# Nanobody design review: a DUF3135 protein from Pseudoalteromonas

The target is a DUF3135 domain-containing protein from Pseudoalteromonas, and the sequence used here may be just one domain of it. The site is a helical surface with exposed hydrophobic side chains set among charged ones.

Target sequence: MLVADYIETALNVAKKFELLRNPLLQELYLRRTHHEIMNKMCDPLIHNAIRKQCLEQLYKPLLALKRFYKVHNNTAQFLILEREARILSHEFNPF

Starting nanobody (VHH): DVQLVESGGGLVQPGGSLRLSCAASGFTINSYNMGWFRQAPGKEREFIGAILKGSDKTYYEVSEKGRFTISRDNSKNTLYLQMNSLRPEDTAVYYCAAGWGIYTPEYYEYWGQGTLVTVSS

A model of the two together, with the target as the first chain:
Amino acid sequence: MLVADYIETALNVAKKFELLRNPLLQELYLRRTHHEIMNKMCDPLIHNAIRKQCLEQLYKPLLALKRFYKVHNNTAQFLILEREARILSHEFNPF
Amino acid sequence: DVQLVESGGGLVQPGGSLRLSCAASGFTINSYNMGWFRQAPGKEREFIGAILKGSDKTYYEVSEKGRFTISRDNSKNTLYLQMNSLRPEDTAVYYCAAGWGIYTPEYYEYWGQGTLVTVSS
Repeated sequence: MLVADYIETALNVAKKFELLRNPLLQELYLRRTHHEIMNKMCDPLIHNAIRKQCLEQLYKPLLALKRFYKVHNNTAQFLILEREARILSHEFNPF
Repeated sequence: DVQLVESGGGLVQPGGSLRLSCAASGFTINSYNMGWFRQAPGKEREFIGAILKGSDKTYYEVSEKGRFTISRDNSKNTLYLQMNSLRPEDTAVYYCAAGWGIYTPEYYEYWGQGTLVTVSS
């Protein structure tokens, strides 16, 4: 129902893969979560209230990805995702 | 049914030009961000450039600056990649894609099958 509840649930799944020492699945779920939030924010067919929630909450999967890529020595991959999110948030701002 | 079909690939000499086409069906291309990617044998898929939905705003990989141009013809529902001053390093399979991303391939929901470009003497 709420975007925040979706994100919390999805990040908990990624956390379980961290505890299982499965970085491939951890990365997959973190990126999937971020991807779904970005897609909804950018999609004009989605109700504007949902798009606004996505913009307000997208920092959560981004922070999780930042921590993941720092631990795995791949900060360059995070910078690409962060720059893309900034551009898309500006171009498709629902406010 | 959503489909993207690339064409226009082939063998070209260094310094030559090619124009690739990406014909879309099942959706209106102006409703998605559209991108071009390429993949050389044994290498990771590489971003070339993208054009944003509903506008003419484009983003290019820095190293391709000035050689490649993305354009869109909404009346033909077709995306183009004009490639000039081709080099052997441009040899790759070229893919068009549609989605909500710019640089990140996984944010593109639909992909074409690819068209091979070979730059060789």

Numbering runs sequentially along each chain and follows no antibody scheme. Every structure, gain, loss and neutral result below is computed rather than measured.

One stretch of the target contributes R31, H34, H35, M38, N39 and C42 to the site, and another contributes I80, L81, R83, E84, I87, L88, E91 and F92. The binder's CDR2 loop covers target I87, E91 and F92. Its CDR3 spans both stretches, with I102, Y103 and T104 each making a backbone hydrogen bond to target E84. Each variant is built on the running best and compared with it, beginning with the starting design.

## The CDR2 edge and the CDR3 core

The first variant swaps K to F at position 53 and K to N at position 57, and predicted affinity falls sharply. In the starting design, binder K53 rests against target F92, while K57 forms a salt bridge with target E91. The variant cannot be placed reliably on the target. Neutral asparagine cannot keep the salt bridge, which may contribute, but the effects of the two swaps are not separated here.

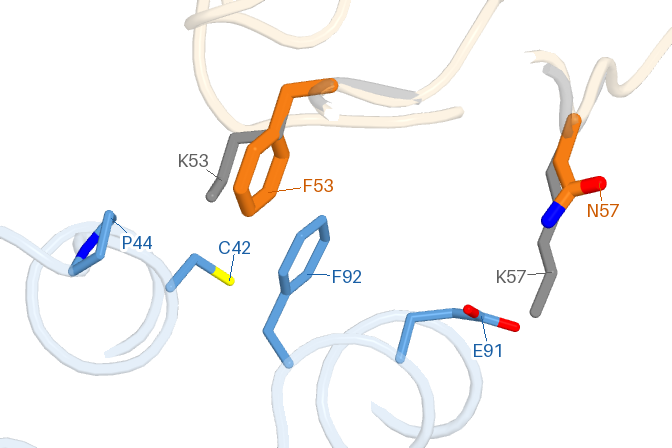
K to F at position 53 and K to N at position 57 are laid onto the earlier pose near target E91 and F92, with old side chains gray, new ones orange and target residues blue. Here and below, any dashes link polar atoms that lie close in one sampled model; only those that persist from model to model count as bonds in the text.

Swapping I to L at position 102 is predicted to impair binding. This CDR3 isoleucine lies against target E84, I87 and L88. Leucine keeps the backbone hydrogen bond and the contacts with E84 and I87 but loses L88. Since the two side chains are the same size, the position of the branch probably determines the fit.

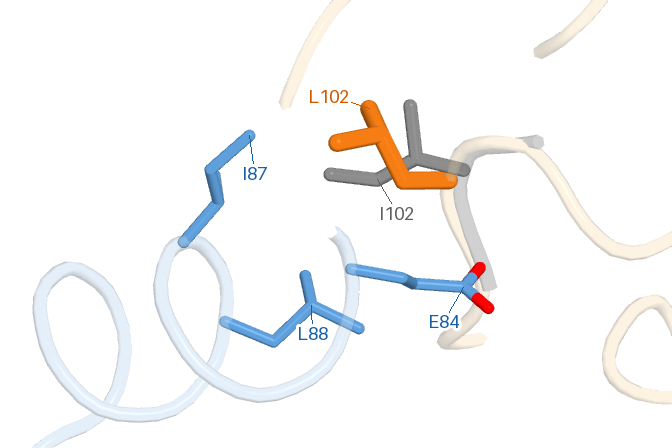
I to L at position 102, beside target E84, I87 and L88.

Y to H at position 103 is expected to reduce affinity greatly. The tyrosine hydrogen-bonds to target R83 and lies across R83, E84 and I87. The histidine variant has no dependable modelled position, so its contacts are unknown. A smaller, more polar ring may cover this surface poorly.

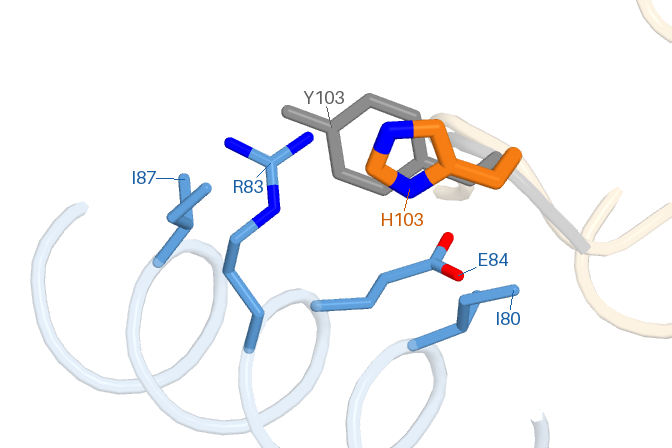
Y to H at position 103, with target I80, R83, E84 and I87.

Combining W to S at position 100 with T to S at position 104 leaves predicted affinity about the same. Binder W100 touches target N39, C42, D43 and P44, whereas S100 keeps only N39 and adds a hydrogen bond to H35. Binder S104 retains the side-chain hydrogen bond to target E84 but loses the backbone one, and binder K53 gains a hydrogen bond to the backbone of target C42. The new polar contacts may offset the losses. Neither swap is carried forward.

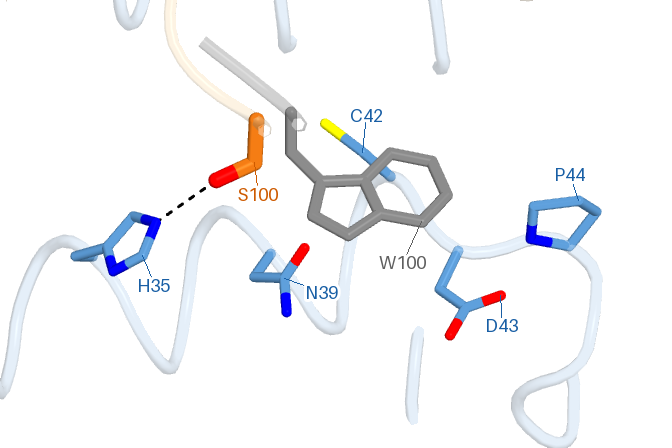
W to S at position 100, near target H35, N39, C42, D43 and P44.

A variant with Y to L at position 103 and T to S at position 104 is predicted to destabilize the complex. Both original residues hydrogen-bond to target E84, and the tyrosine also covers R83 and I87. The new arrangement is too uncertain to interpret. Losing the aromatic ring is a plausible cost, though the serine may share the blame.

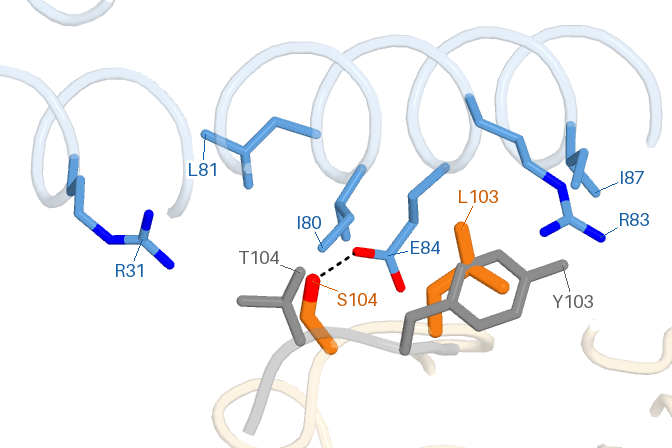
Y to L at position 103 and T to S at position 104, around target I80, R83, E84 and I87.

With K to L at position 53 alone, predicted affinity falls steeply. The lysine contacts target F92, and no trustworthy pose emerges with leucine. A hydrophobic residue might seem a natural partner for phenylalanine, yet both variants that put one here fare badly. Lysine's flexible stem and charged tip may suit this edge better, although its contact with F92 does not explain so large a loss.

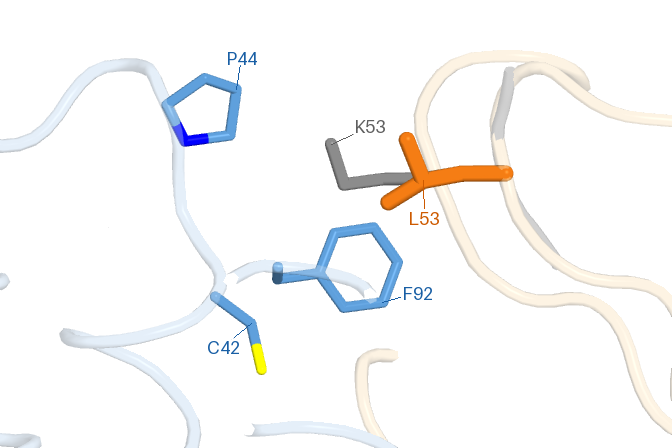
K to L at position 53, laid onto the earlier pose beside target C42, P44 and F92.

I to R at position 102 is predicted to impair binding severely. Isoleucine sits against target E84, I87 and L88, while the arginine variant finds no well-defined placement. Arginine could in principle pair with E84, but a long, charged side chain probably fits poorly against the two hydrophobic residues.

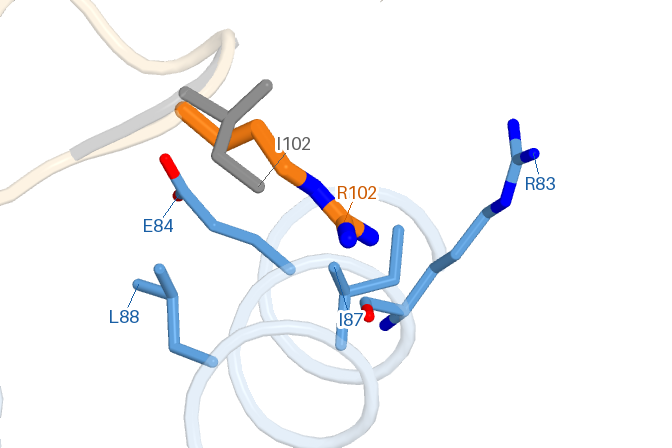
I to R at position 102, laid onto the earlier pose with target R83, E84, I87 and L88.

## CDR1 and the surface around target R83, E84 and I87

Y to K at position 32 together with Y to F at position 103 is expected to enhance affinity. Position 32, in CDR1, has no consistent target contact before or after. Binder F103 gives up the hydrogen bond to target R83 but keeps the packing against R83, E84 and I87 and the backbone bond to E84. Meanwhile, binder W100 trades target D43 and P44 for the hydrophobic M38 and L88.

The ring at 103 therefore seems to matter more than its hydroxyl, but neither swap can be credited alone. Both are carried forward in the new running best.

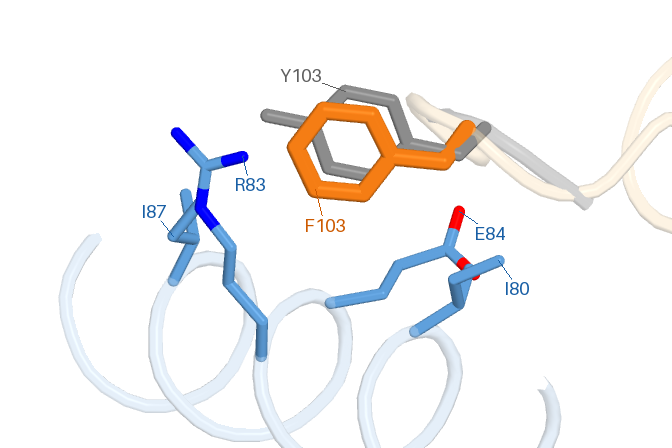
Y to F at position 103, against target I80, R83, E84 and I87.

On this background, T to S at position 104 lowers predicted affinity. Both residues make backbone and side-chain hydrogen bonds to target E84, so the contacts do not explain the difference. Threonine's branch may help hold the loop in shape, a benefit whose loss could have been masked in the earlier pairing with S100.

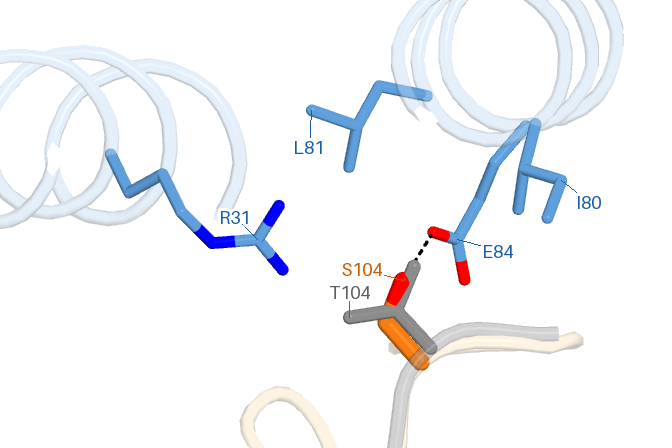
T to S at position 104, with target R31, I80, L81 and E84.

Swapping Y to K at position 59 is predicted to destabilize the complex. This CDR2 position touches target I87 with either side chain, but lysine brings a positive charge close to target R83. Repulsion between the two is the likely cost.

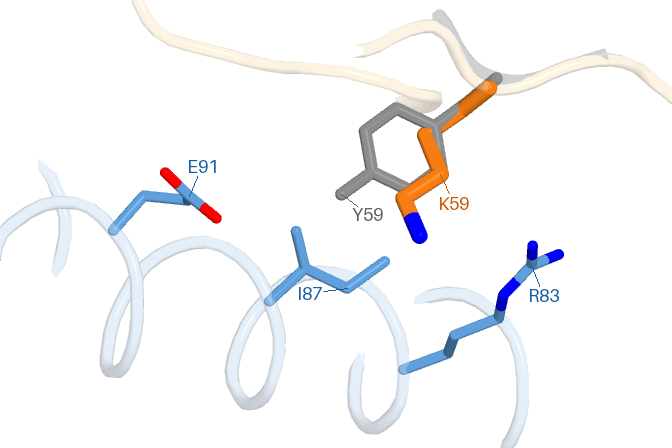
Y to K at position 59, near target R83, I87 and E91.

When N to Y at position 33 accompanies I to L at position 102, predicted affinity falls a long way. Binder N33, in CDR1, only grazes target L88, whereas Y33 lies against L88 and F92. Binder L102 keeps its backbone bond to target E84 and its contacts with I87 and L88, but stops packing against E84. Binder Y59 gains a hydrogen bond to target E91.

The added contacts give no warning of this result. Leucine was already unfavorable alone, and the bulky tyrosine may compound the problem.

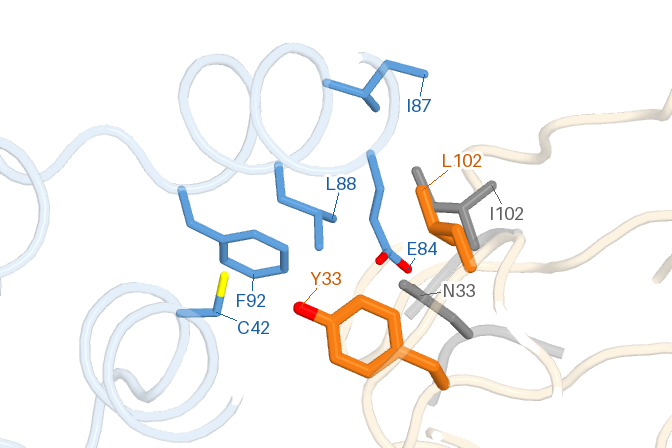
N to Y at position 33 and I to L at position 102, beside target E84, I87, L88 and F92.

F to L at position 103, paired with T to S at position 104, is expected to reduce affinity. Leucine still meets target R83 and E84 but no longer reaches I87. The hydrogen bonds to E84 survive at both positions, and binder Y59 gains one to target E91. Reduced coverage of I87 may matter, but the serine is unfavorable by itself, so leucine's share is uncertain.

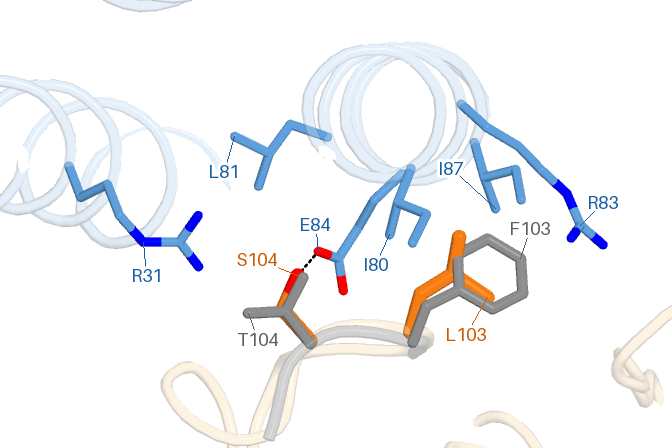
F to L at position 103 and T to S at position 104, with target I80, R83, E84 and I87.

The single swap F to E at position 103 is predicted to impair binding. Glutamate forms a salt bridge with target R83, touches I80 and keeps the backbone bond to E84. However, the ring's packing across R83, E84 and I87 disappears. Elsewhere, binder E106 loses its salt bridge with target R31, while binder Y107 picks up target L88. The new charge pair apparently does not repay these losses, and an acid may also sit uneasily near E84.

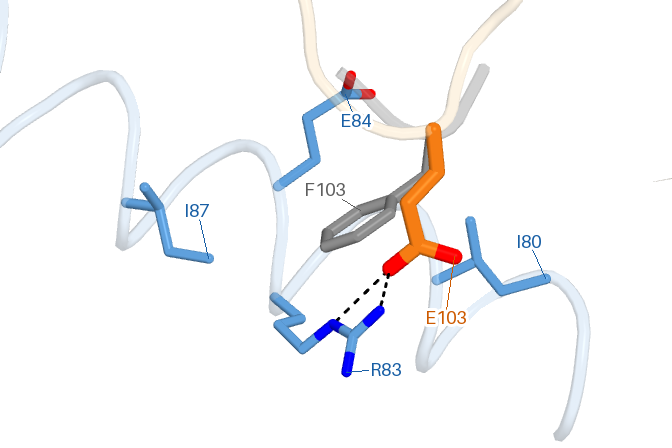
F to E at position 103, among target I80, R83, E84 and I87.

## The surface between target H35, M38 and L88

Y to F at position 107 is predicted to stabilize the complex. In the running best, this CDR3 tyrosine contacts target H35 and E84, without the hydrogen bond to H34 seen in the starting design. Phenylalanine keeps both contacts and adds target M38, while binder E106 gains a backbone hydrogen bond to target H35. Removing a hydroxyl that has no target partner may let the ring settle against the methionine. This variant becomes the running best.

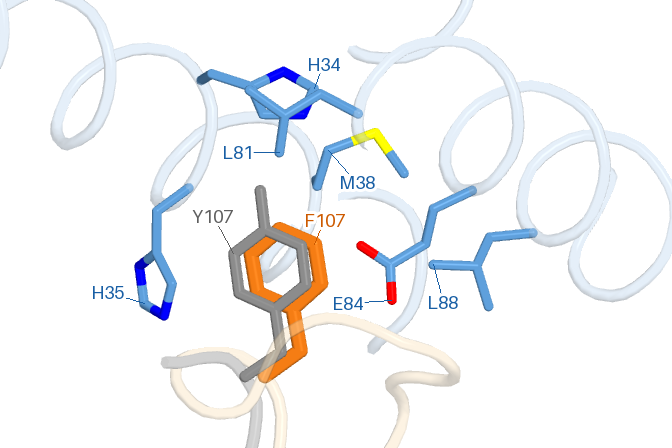
Y to F at position 107, with target H34, H35, M38, E84 and L88.

I to F at position 102, combined with F to Y at position 107, is expected to reduce affinity drastically. Beforehand, binder I102 sits on target I87 and L88, and F107 on H35, M38 and E84. Afterwards, the binder's placement is unreliable. Restoring tyrosine undoes the previous gain, and a ring at 102 may be too bulky to preserve the backbone bond to E84.

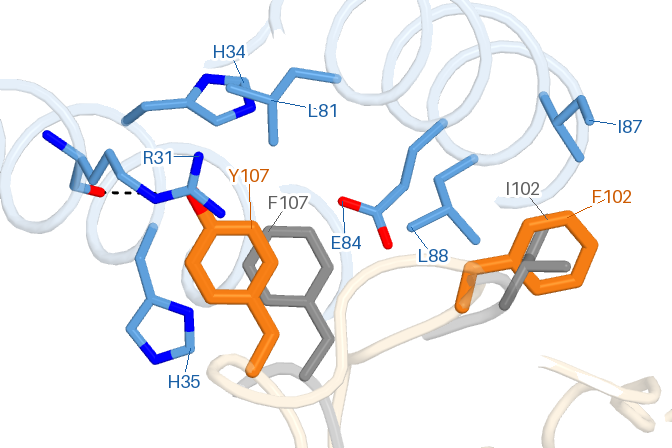
I to F at position 102 and F to Y at position 107, near target H35, E84, I87 and L88.

Made alone, I to Y at position 102 is predicted to destabilize the complex strongly. No credible pose shows what replaces isoleucine's contacts with target I87 and L88 or its backbone bond to E84. Taken with the leucine, arginine and phenylalanine variants, this suggests a snug space suited to a compact, beta-branched hydrophobic residue.

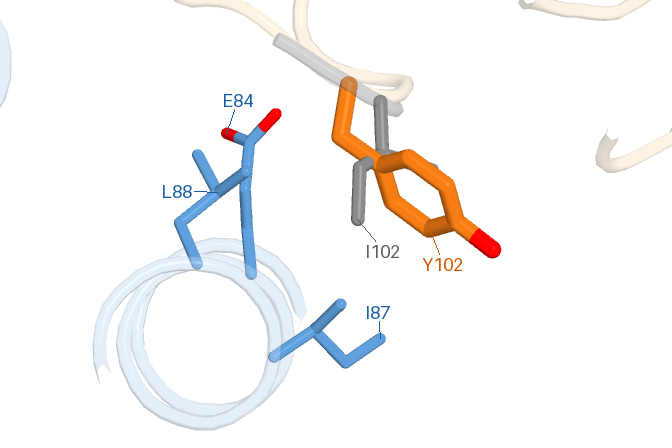
I to Y at position 102, beside target E84, I87 and L88.

## The flanks at target F92 and C42

N to M at position 33 has no appreciable effect on predicted binding. Asparagine brushes target L88 and F92, and methionine makes fuller contact with F92. That contact may be too peripheral to repay the cost of ordering a flexible side chain. The running best keeps N33.

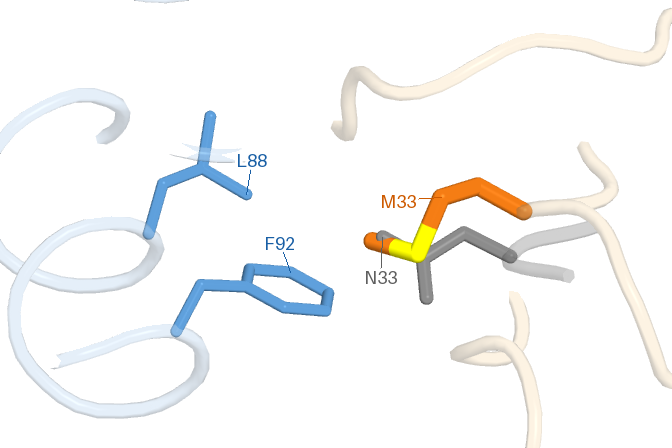
N to M at position 33, next to target L88 and F92.

With W to F at position 100, predicted affinity rises. Tryptophan contacts target M38, N39, C42 and L88 and hydrogen-bonds to N39. Phenylalanine loses that bond and L88, keeps the other packing and adds H35. The smaller ring may fit more closely along this helix. Serine also reached H35 in an earlier neutral pair, which is consistent with tryptophan's bulk being dispensable. The swap is kept.

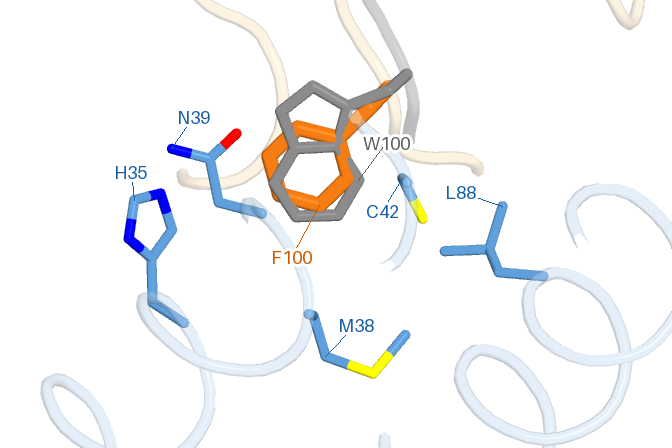
W to F at position 100, with target H35, M38, N39, C42 and L88.

## The whole interface

This last variant is the best overall, with predicted binding far better than that of the starting design. It carries Y to K at position 32, W to F at position 100, and Y to F at positions 103 and 107.

Final sequence: DVQLVESGGGLVQPGGSLRLSCAASGFTINSKNMGWFRQAPGKEREFIGAILKGSDKTYYEVSEKGRFTISRDNSKNTLYLQMNSLRPEDTAVYYCAAGFGIFTPEFYEYWGQGTLVTVSS

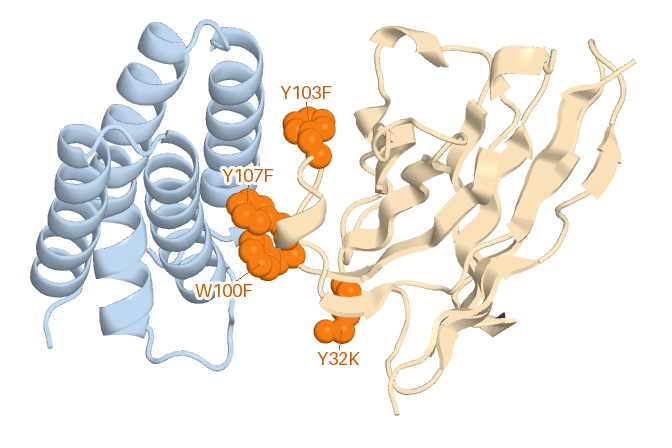
The whole final complex, with the target pale blue, the binder pale orange and the side chains that differ from the start as orange spheres.

The predictions favor a CDR3 that anchors on target E84 and surrounds it with closely fitting nonpolar side chains. Binder positions 102, 103 and 104 supply the backbone hydrogen bonds. Isoleucine is preferred at 102, against target I87 and L88, and threonine at 104, where its hydroxyl also bonds to E84.

Phenylalanine is favored at binder positions 100 and 107, both against target H35 and M38. It also suits 103, where it covers target I80, R83, E84 and I87, although its gain there is not separated from that of binder K32. Around this core, the best model keeps salt bridges from binder E106 to target R31 and from binder K57 to target E91. Binder L52, K53 and Y59 rest on target E91, F92 and I87, respectively.

The predictions argue against aromatic or charged residues, and even leucine, at 102, and against smaller or charged replacements for the ring at 103. They also disfavor serine at 104, hydrophobic replacements at 53, and a positive charge at 59 near target R83. An extra contact or salt bridge does not reliably raise predicted affinity on this surface, where the shape of the side chain appears to count for more.